A glutamate projects from a helix at one edge of this site on CheW, a chemotaxis coupling protein from Rhodomicrobium. Beside it lie valine side chains and strands whose backbone is open to hydrogen bonding. The binder is a 64-residue minibinder. All structures and outcomes here are computed, not measured, and each effect comes from comparing modelled interfaces.

Target sequence: MADQTHYVTLGVAGGLFAVPVESVQQILEIQPIAAMPNAPADFIGLIDVRGQNVPVIDLRAKLALPAAADTQNTRIIVLDVAVGGVTRRFALKTDQVFEVTGLDEGALEPPPDLGARWRADCVAGVGRRAGAFVTVLDLDQLFLADALASDGAVETQHIS

Starting binder: RRERLERLLRIAKEASGNRDSIRRFLRSIVRKSPSESDKDIIRRFLRENGIDIDLEEIIREVNQ

Modelled complex:
């Protein structure tokens, strides 16, 4: 295979984003999501993926972008992510998914400093695809809070 | 290795099932001298999903 890193490209609020294809396990059309009361704002709920309950995270909320209604283009991307050395399965709800592709030649550039609204710690870098800017997400940073919340529940139950 | 290629092909179809997207993806992953095993995996994928792409044409383009 070619040596180039490949990505799944996706759309969020008119922006172009990417996640490494090696982290992607499945891309699903929108389906009913089992809501959970008292969940964090970016946590939508659970879906069943081959008998496993997988948390669905709202990518718009993670990126501090306004909410939007689901459409026929809405997709759920199931990911295996190494967070703190532990592989965990999460899903992202995204406005759309475009393709699997390599990015244009060149190293990823650091994200521009756009102030507090730009979660630079959730961005691995900025590249290009056919000349357009593509923001590559840092998945372990993106899901760090969700993984920590899960571990906190386990510690609360560890009473012996 | 075979399972990785099969997964990548499946993900590419799930991301976009249209012929042009699949062709661009194949064009980006096919090496100049792909193994017979990789070619067989790709041909089977194309056949099983009814995708009308000529792999030999892509190999020729990569060798340009």
């Amino acid at each position: 295979m070619a040596d180039q890193t490949h990505y799944v490209t996706l759309g969020v609020a008119g922006g172009l984003f990417a996640v490494p294809v090696e982290s992607v396990q499945q891309i699903l059309e929108i389906q009913p999501i089992a809501a959970m009361p008292n969940a964090p704002a970016d946590f939508i709920g659970l879906i069943d993926v081959r008998g496993q309950n997988v948390p669905v995270i709202d990518l718009r909320a993670k990126l501090a972008l306004p909410a939007a209604a689901d459409t026929q283009n809405t997709r759920i991307i199931v990911l295996d992510v190494a967070v703190g050395g532990v592989t965990r399965r999460f899903a992202l709800k995204t406005d759309q998914v475009f393709e699997v592709t390599g990015l244009d030649e060149g190293a990823l550039e650091p994200p521009p400093d756009l102030g507090a609204r730009w979660r630079a710690d959730c961005v691995a870098g900025v590249g290009r695809r056919a000349g357009a800017f593509v923001t590559v997400l840092d998945l372990d940073q993106l899901f760090l809070a969700d993984a920590l919340a899960s571990d906190g529940a386990v510690e609360t139950q560890h009473i012996s | 290795r075979r399972e990785r290629l099969e997964r990548l092909l499946r993900i590419a179809k799930e991301a976009s099932g249209n012929r042009d997207s699949i062709r661009r993806f194949l064009r980006s992953i096919v090496r100049k001298s792909p193994s017979e095993s990789d070619k067989d995996i790709i041909r089977r994928f194309l056949r099983e999903n009814g995708i009308d792409i000529d792999l030999e044409e892509i190999i020729r383009e990569v060798n340009q």

On the binder's first helix, Arg4 and Arg7 form salt bridges with that glutamate, target Glu22. Binder Arg7, Arg10 and Glu14 hydrogen-bond to the target backbone between Val21 and Ile27, and binder Ile11 rests against the same stretch. The second helix meets target His6, Glu99, Val100 and the N-terminus. Each variant is compared with the parent sequence, the best design so far.

## Variant 1: positions 4, 15 and 16

Arg4Lys + Ala15Val + Ser16Pro gives a large predicted loss. Lys4 keeps the positive charge but not the salt bridge to target Glu22, and binder Arg7 loses its bridge too. Val15 extends its packing to target Val97, while Pro16 only grazes the surface. The added packing apparently cannot repay the lost charge pairing, though proline may also strain the loop.

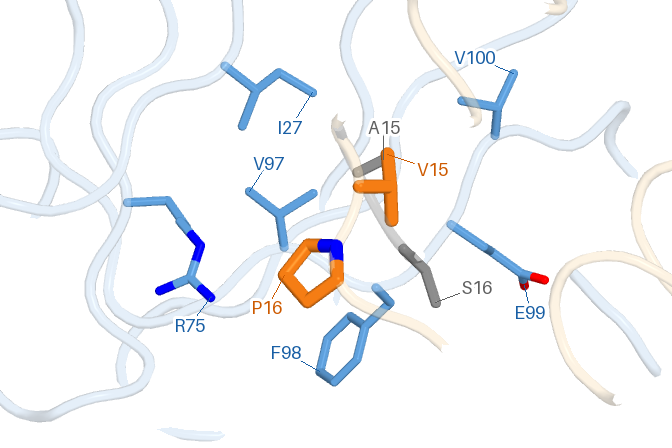
Ala15Val and Ser16Pro near target Val97, Phe98 and Glu99, with old side chains gray, new ones orange and target residues blue. The close-ups each come from a single predicted structure, whose polar contacts are dashed; only those that persist from model to model count as bonds in the text.

## Variant 2: positions 4 and 31

Arg4Leu + Arg31Lys is predicted to bind more weakly. Leucine cannot pair with target Glu22, and binder Arg7 again loses its bridge, suggesting that Arg4 helps position it. Lys31 still lies against target Met1, but lacks the arginine's backbone hydrogen bond there and its salt bridge to target Asp3.

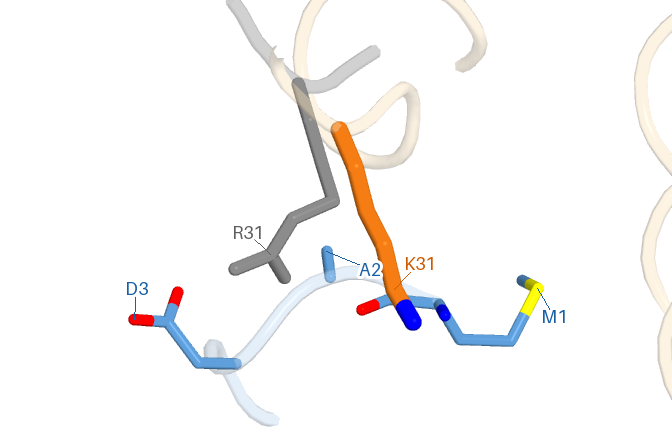
Arg31Lys beside target Met1, Ala2 and Asp3.

## Variant 3: positions 7, 11, 15 and 25

Arg7Asn + Ile11Phe + Ala15Tyr + Phe25Trp ranks far worse. The binder cannot be placed reliably, so its new contacts are unknown. Asparagine lacks the charge that paired with target Glu22, and the larger rings may crowd positions already in contact with target Val21, Glu99 and Val100.

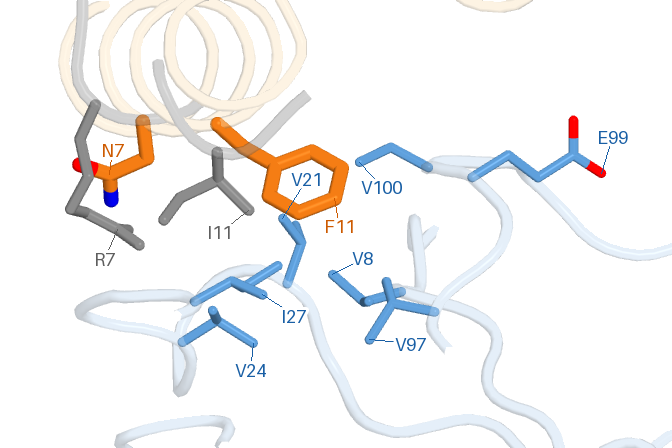
Ile11Phe and Arg7Asn with target Val21, Val24 and Ile27.

## Variant 4: positions 7 and 31

With Arg7Gln + Arg31Ala, predicted affinity is much lower. Gln7 keeps the backbone hydrogen bond to target Val24, but loses the bond to Val21 and the bridge to Glu22. Ala31 lets go of the target's N-terminus. Polar contacts thus weaken on both helices, and either change could be responsible.

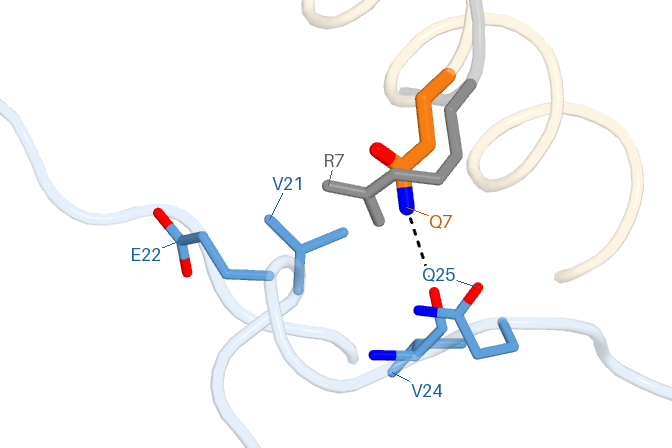
Arg7Gln beside target Val21, Glu22 and Val24.

## Variant 5: positions 12 and 24

Ala12Gln + Arg24Glu is computed to be unfavorable. Gln12 adds a hydrogen bond to the backbone of target Val100. Reversing the charge at position 24, however, removes the salt bridge to target Glu99. That loss may outweigh both the new bond and any relief from repulsion by target Arg129.

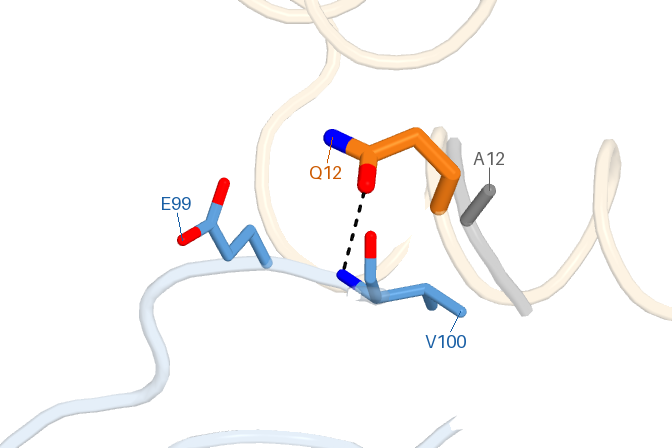
Ala12Gln next to target Glu99 and Val100.

## Variant 6: positions 7, 11 and 24

Arg7Gln + Ile11Leu + Arg24Lys is predicted to bind far more weakly. Gln7 again holds only the backbone of target Val24. Leu11, branched differently from isoleucine, leaves target Gln25 and Gln26 for Ile27, and the second helix loses contacts with target His6. Lys24 preserves the bridge to target Glu99, so the other substitutions are likelier causes.

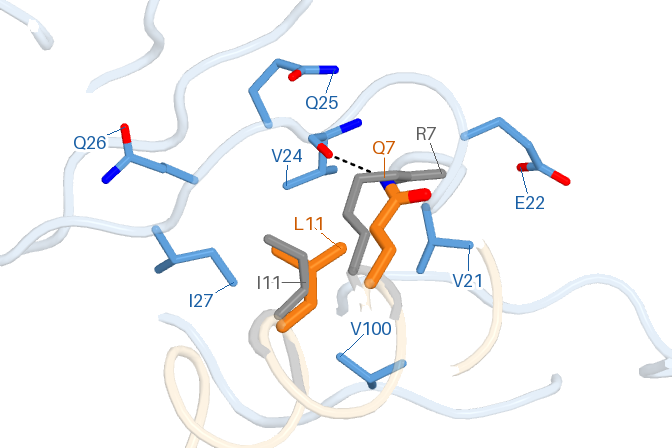
Ile11Leu and Arg7Gln with target Val21, Glu22, Val24 and Ile27.

## Variant 7: positions 4 and 14

Arg4Leu + Glu14Ser brings a large predicted loss. The salt bridges to target Glu22 disappear, and Ser14 touches target Ile27 without bonding to its backbone, probably for lack of reach. Arg4Leu accompanies a smaller loss in variant 2, which hints that shortening residue 14 carries its own cost.

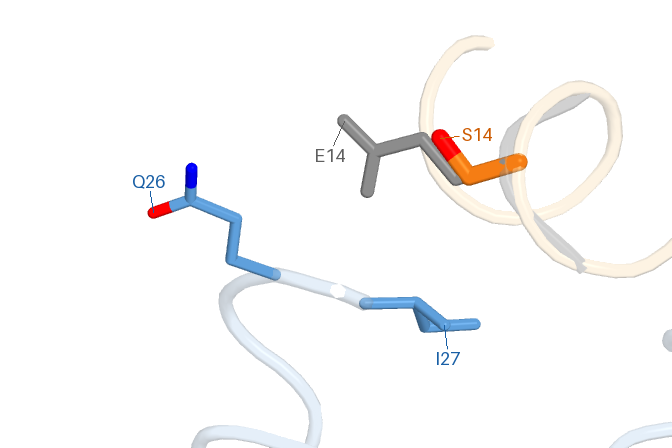
Glu14Ser beside target Gln26 and Ile27.

## Variant 8: positions 4, 13, 14 and 28

Arg4Leu + Lys13Val + Glu14Ser + Ser28Thr ranks much worse than the parent sequence, and no dependable binding geometry emerges. The pair shared with variant 7 may be explanation enough. Binder Lys13 has no stable contact to lose, and whether threonine keeps the serine's hydrogen bond to target His6 is unknown.

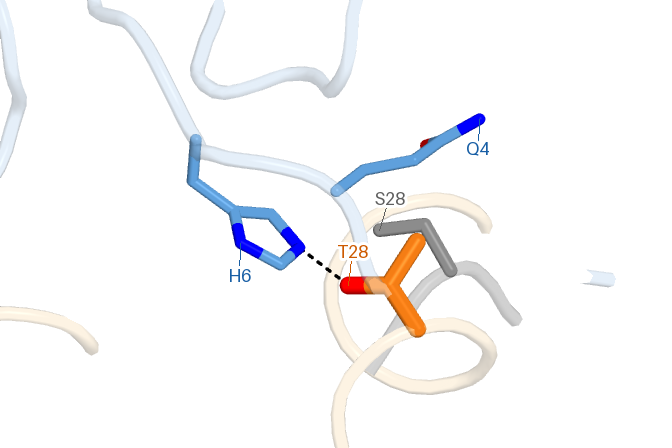
Ser28Thr near target Gln4 and His6.

## Variant 9: positions 11, 14, 15 and 28

Ile11Ala + Glu14Ser + Ala15Leu + Ser28Asp is computed to be strongly unfavorable, and the binder's placement is uncertain. Alanine removes most of the side chain that covers target Val21 and Val24, while serine shortens the one that bonds to target Ile27. The first helix plausibly loses packing and hydrogen bonding together.

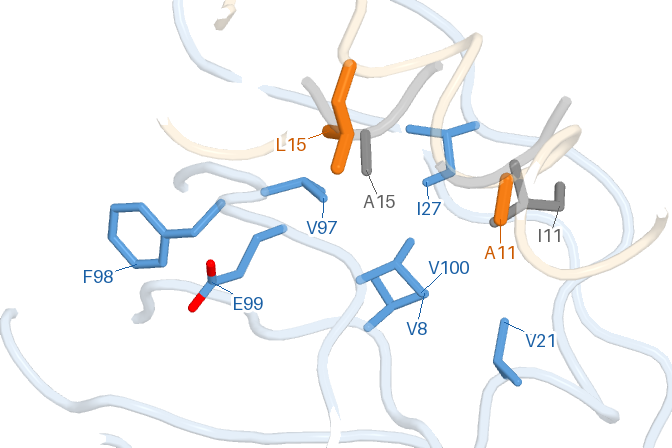
Ile11Ala and Ala15Leu with target Val21, Ile27, Glu99 and Val100.

## Variant 10: positions 4, 7, 28 and 31

For Arg4Tyr + Arg7Lys + Ser28Ala + Arg31Ser, predicted affinity is lower. Tyr4 trades the bridge to target Glu22 for a hydrogen bond to target His6, and Ala28 and Ser31 make no lasting contact. Lys7 also lacks a bridge, but bonds to the backbone of target Val21, Glu22 and Val24, so lysine appears able to do part of arginine's job.

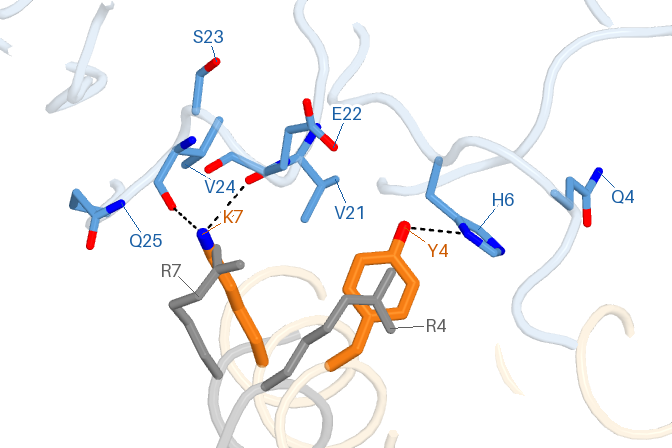
Arg7Lys and Arg4Tyr among target His6, Val21, Glu22 and Val24.

## Variant 11: positions 4, 8, 10 and 14

Arg4Met + Leu8Val + Arg10Leu + Glu14Phe produces a large predicted loss, with a complex too uncertain to interpret. The nonpolar replacements cannot bridge to target Glu22 or hydrogen-bond to the backbone of target Gln25 and Ile27. Covering those polar groups without supplying partners is probably costly.

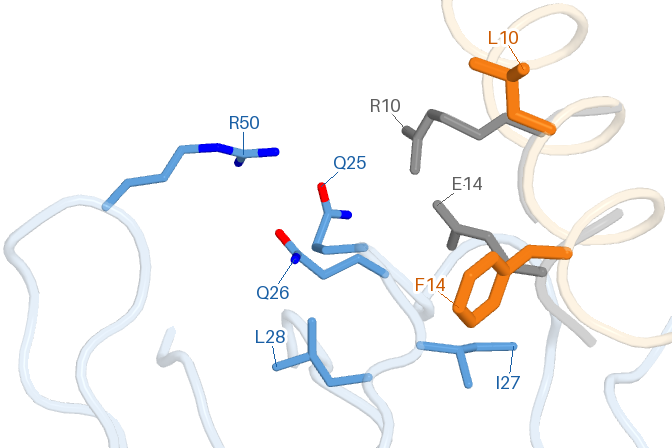
Glu14Phe and Arg10Leu near target Gln25, Ile27 and Arg50.

## Variant 12: positions 7 and 14

Arg7Tyr + Glu14Leu is predicted to bind much more weakly, and the binder finds no well-defined position. In the parent sequence, these residues fasten the first helix at either end of the target's Val21 to Ile27 stretch. A bulky phenol and a hydrocarbon seem poor replacements for those polar anchors.

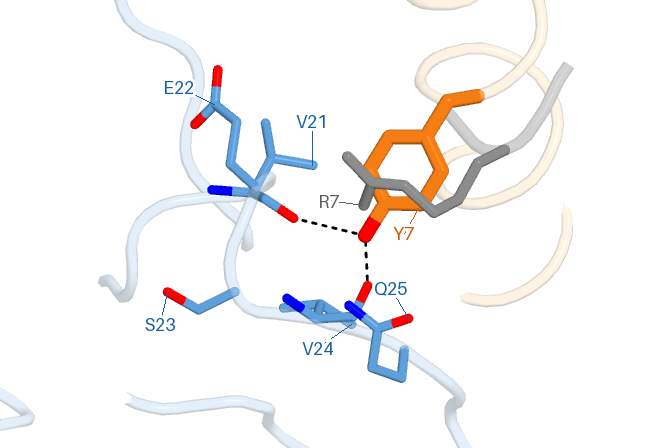
Arg7Tyr beside target Val21, Glu22 and Val24.

## Variant 13: positions 7, 8, 14 and 32

Arg7Lys + Leu8Lys + Glu14Gln + Lys32Gly gives a predicted gain and becomes the parent sequence. Lys7 bonds to the backbone of target Glu22 and Val24. Lys8, a hydrocarbon chain with a polar tip, keeps leucine's packing against target Val21 and adds a hydrogen bond to target His6. Gln14 retains the backbone bond to target Ile27 and also leans on target Gln26.

Gly32 only brushes the target's N-terminus, where binder Leu5 and Ile29 lose contacts. The first helix's new interactions may outweigh those losses, but no single substitution can be credited.

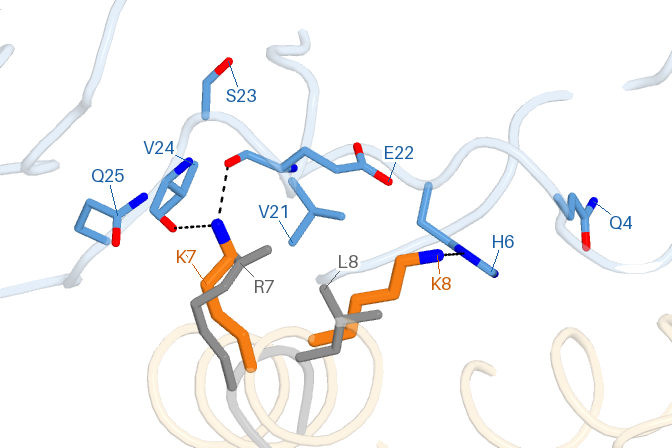
Arg7Lys and Leu8Lys with target His6, Val21, Glu22 and Val24.

## Variant 14: positions 2 and 16

Arg2Glu + Ser16Asn is predicted to bind more tightly, and both substitutions are carried forward. Where serine merely skims target Phe98, the longer asparagine hydrogen-bonds to its backbone. This is a plausible source of the gain, although residue 2, which makes no stable contact in either form, could act through charge or helix stability.

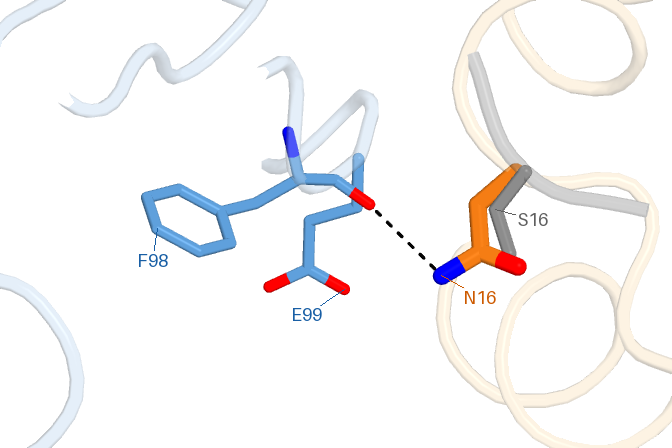
Ser16Asn beside target Phe98 and Glu99.

## Variant 15: positions 8, 12 and 34

Lys8Val + Ala12Tyr + Pro34Ile ranks far worse. Val8 gives up target His6 and Val21 and touches target Met1 instead. Tyr12 meets target Val100 as alanine does, but binder Arg24 loses its bridge to target Glu99, perhaps because the ring displaces its neighbors. Residue 34 stays clear of the interface.

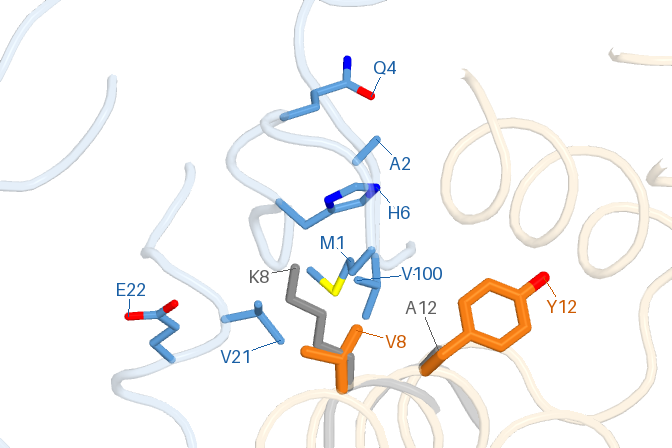
Lys8Val and Ala12Tyr near target Met1, His6, Val21 and Val100.

## Variant 16: positions 12 and 32

Ala12Ile + Gly32Ala is computed to be highly unfavorable. Ile12 still contacts target Val100, but binder Ala15 no longer rests on target Glu99. Residue 32 remains at the fringe, near target Met1. The branched isoleucine may prop the helix away from the strand, though such modest contact changes do not fully explain so large a loss.

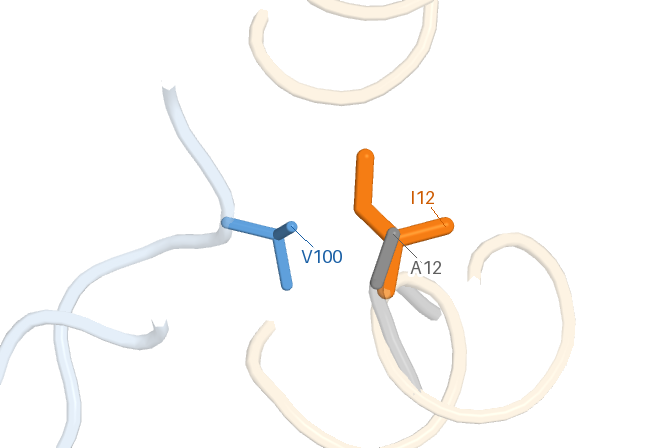
Ala12Ile next to target Val100.

## Variant 17: positions 16 and 28

Asn16Ser + Ser28Glu leaves predicted affinity essentially unchanged, and the parent sequence stays. Ser16 forfeits the backbone bond to target Phe98. Glu28 leaves target His6, hydrogen-bonds to target Thr101 and the Gly102 backbone, and pairs with target Arg129. The effects may cancel.

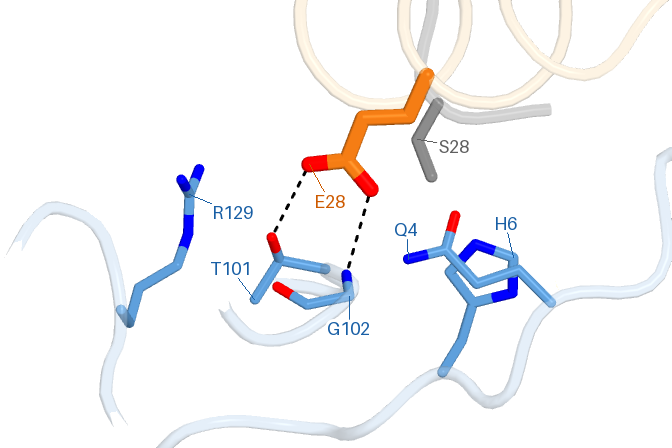
Ser28Glu among target His6, Thr101, Gly102 and Arg129.

## Variant 18: positions 6, 21 and 28

With Glu6Ala + Ser21Ala + Ser28Ile, predicted affinity is higher, and this variant becomes the parent sequence. Ile28 exchanges the hydrogen bond to target His6 for packing against target Thr101, whose methyl group offers a nonpolar surface. Neither alanine holds a target contact, and only the faint touch of Ser21 on target Glu99 is lost at those positions. Alanine favors helices, so the gain may reflect a steadier fold as well as the new packing.

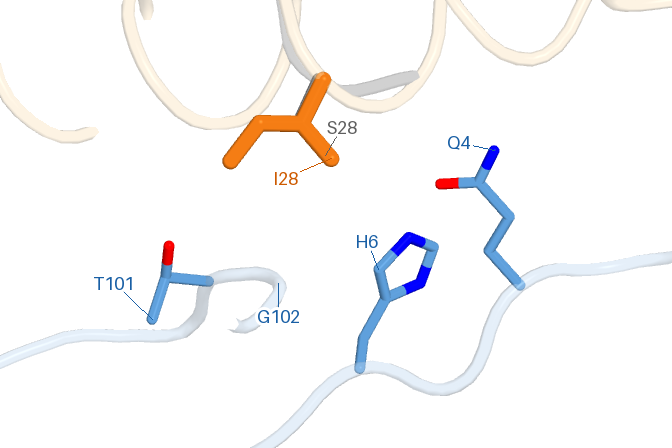
Ser28Ile near target His6, Thr101 and Gly102.

## Variant 19: positions 4 and 25

Arg4Tyr + Phe25Gly results in a large predicted loss, with no trustworthy arrangement of the complex. Tyrosine cannot form the salt bridge to target Glu22. Glycine removes the ring that lies against target His6 and Val100, and may also loosen the second helix.

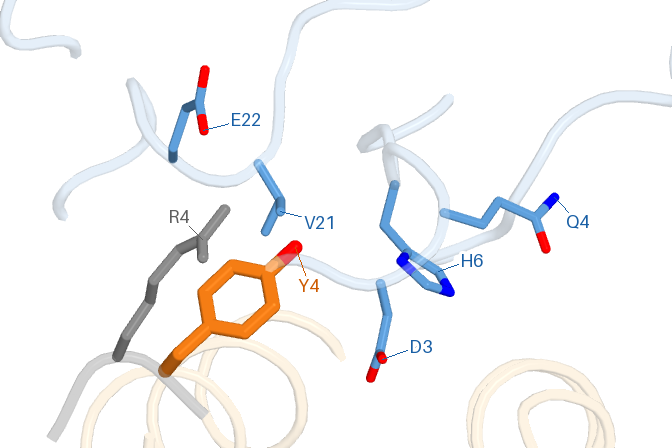
Arg4Tyr beside target His6, Val21 and Glu22.

## The resulting design

The best design is variant 18, which is predicted to bind far more tightly than the starting binder. It carries Arg2Glu + Glu6Ala + Arg7Lys + Leu8Lys + Glu14Gln + Ser16Asn + Ser21Ala + Ser28Ile + Lys32Gly.

Final binder: REERLAKKLRIAKQANGNRDAIRRFLRIIVRGSPSESDKDIIRRFLRENGIDIDLEEIIREVNQ

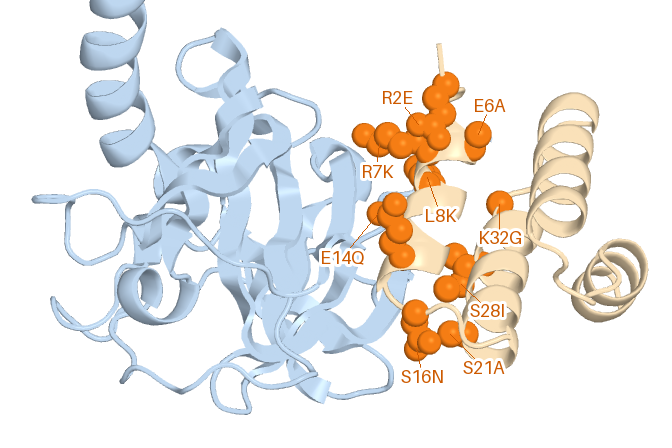
The whole final complex, with the target pale blue, the binder pale orange and side chains that differ from the start as orange spheres.

## What CheW asks of a binder

Because the substitutions come in groups, preferences at single positions are inferences. The predictions favor a first helix that brings positive charge to target Glu22: arginine at 4, lysine or arginine at 7, and lysine at 8, which also engages target His6 and Val21. They favor polar side chains long enough to reach the target's backbone, with binder Arg10, Gln14 and Asn16 bonding to target Gln25, Ile27 and Phe98, respectively.

Between these anchors, they favor a close nonpolar fit: isoleucine at 11 against target Val21, Val24 and Ile27, and small alanines at 12 and 15 against target Val100 and Glu99. On the second helix, they favor a positive residue at 24 for target Glu99, phenylalanine at 25 for target His6 and Val100, and isoleucine at 28 for target Thr101, where glutamate also seems tolerated. The final interface has no firm contact with the target's first few residues.

The predictions argue against replacing Arg4, neutralizing position 7, placing short or nonpolar side chains at 14, reshaping Ile11 or Phe25, and adding bulk at 12 or 15.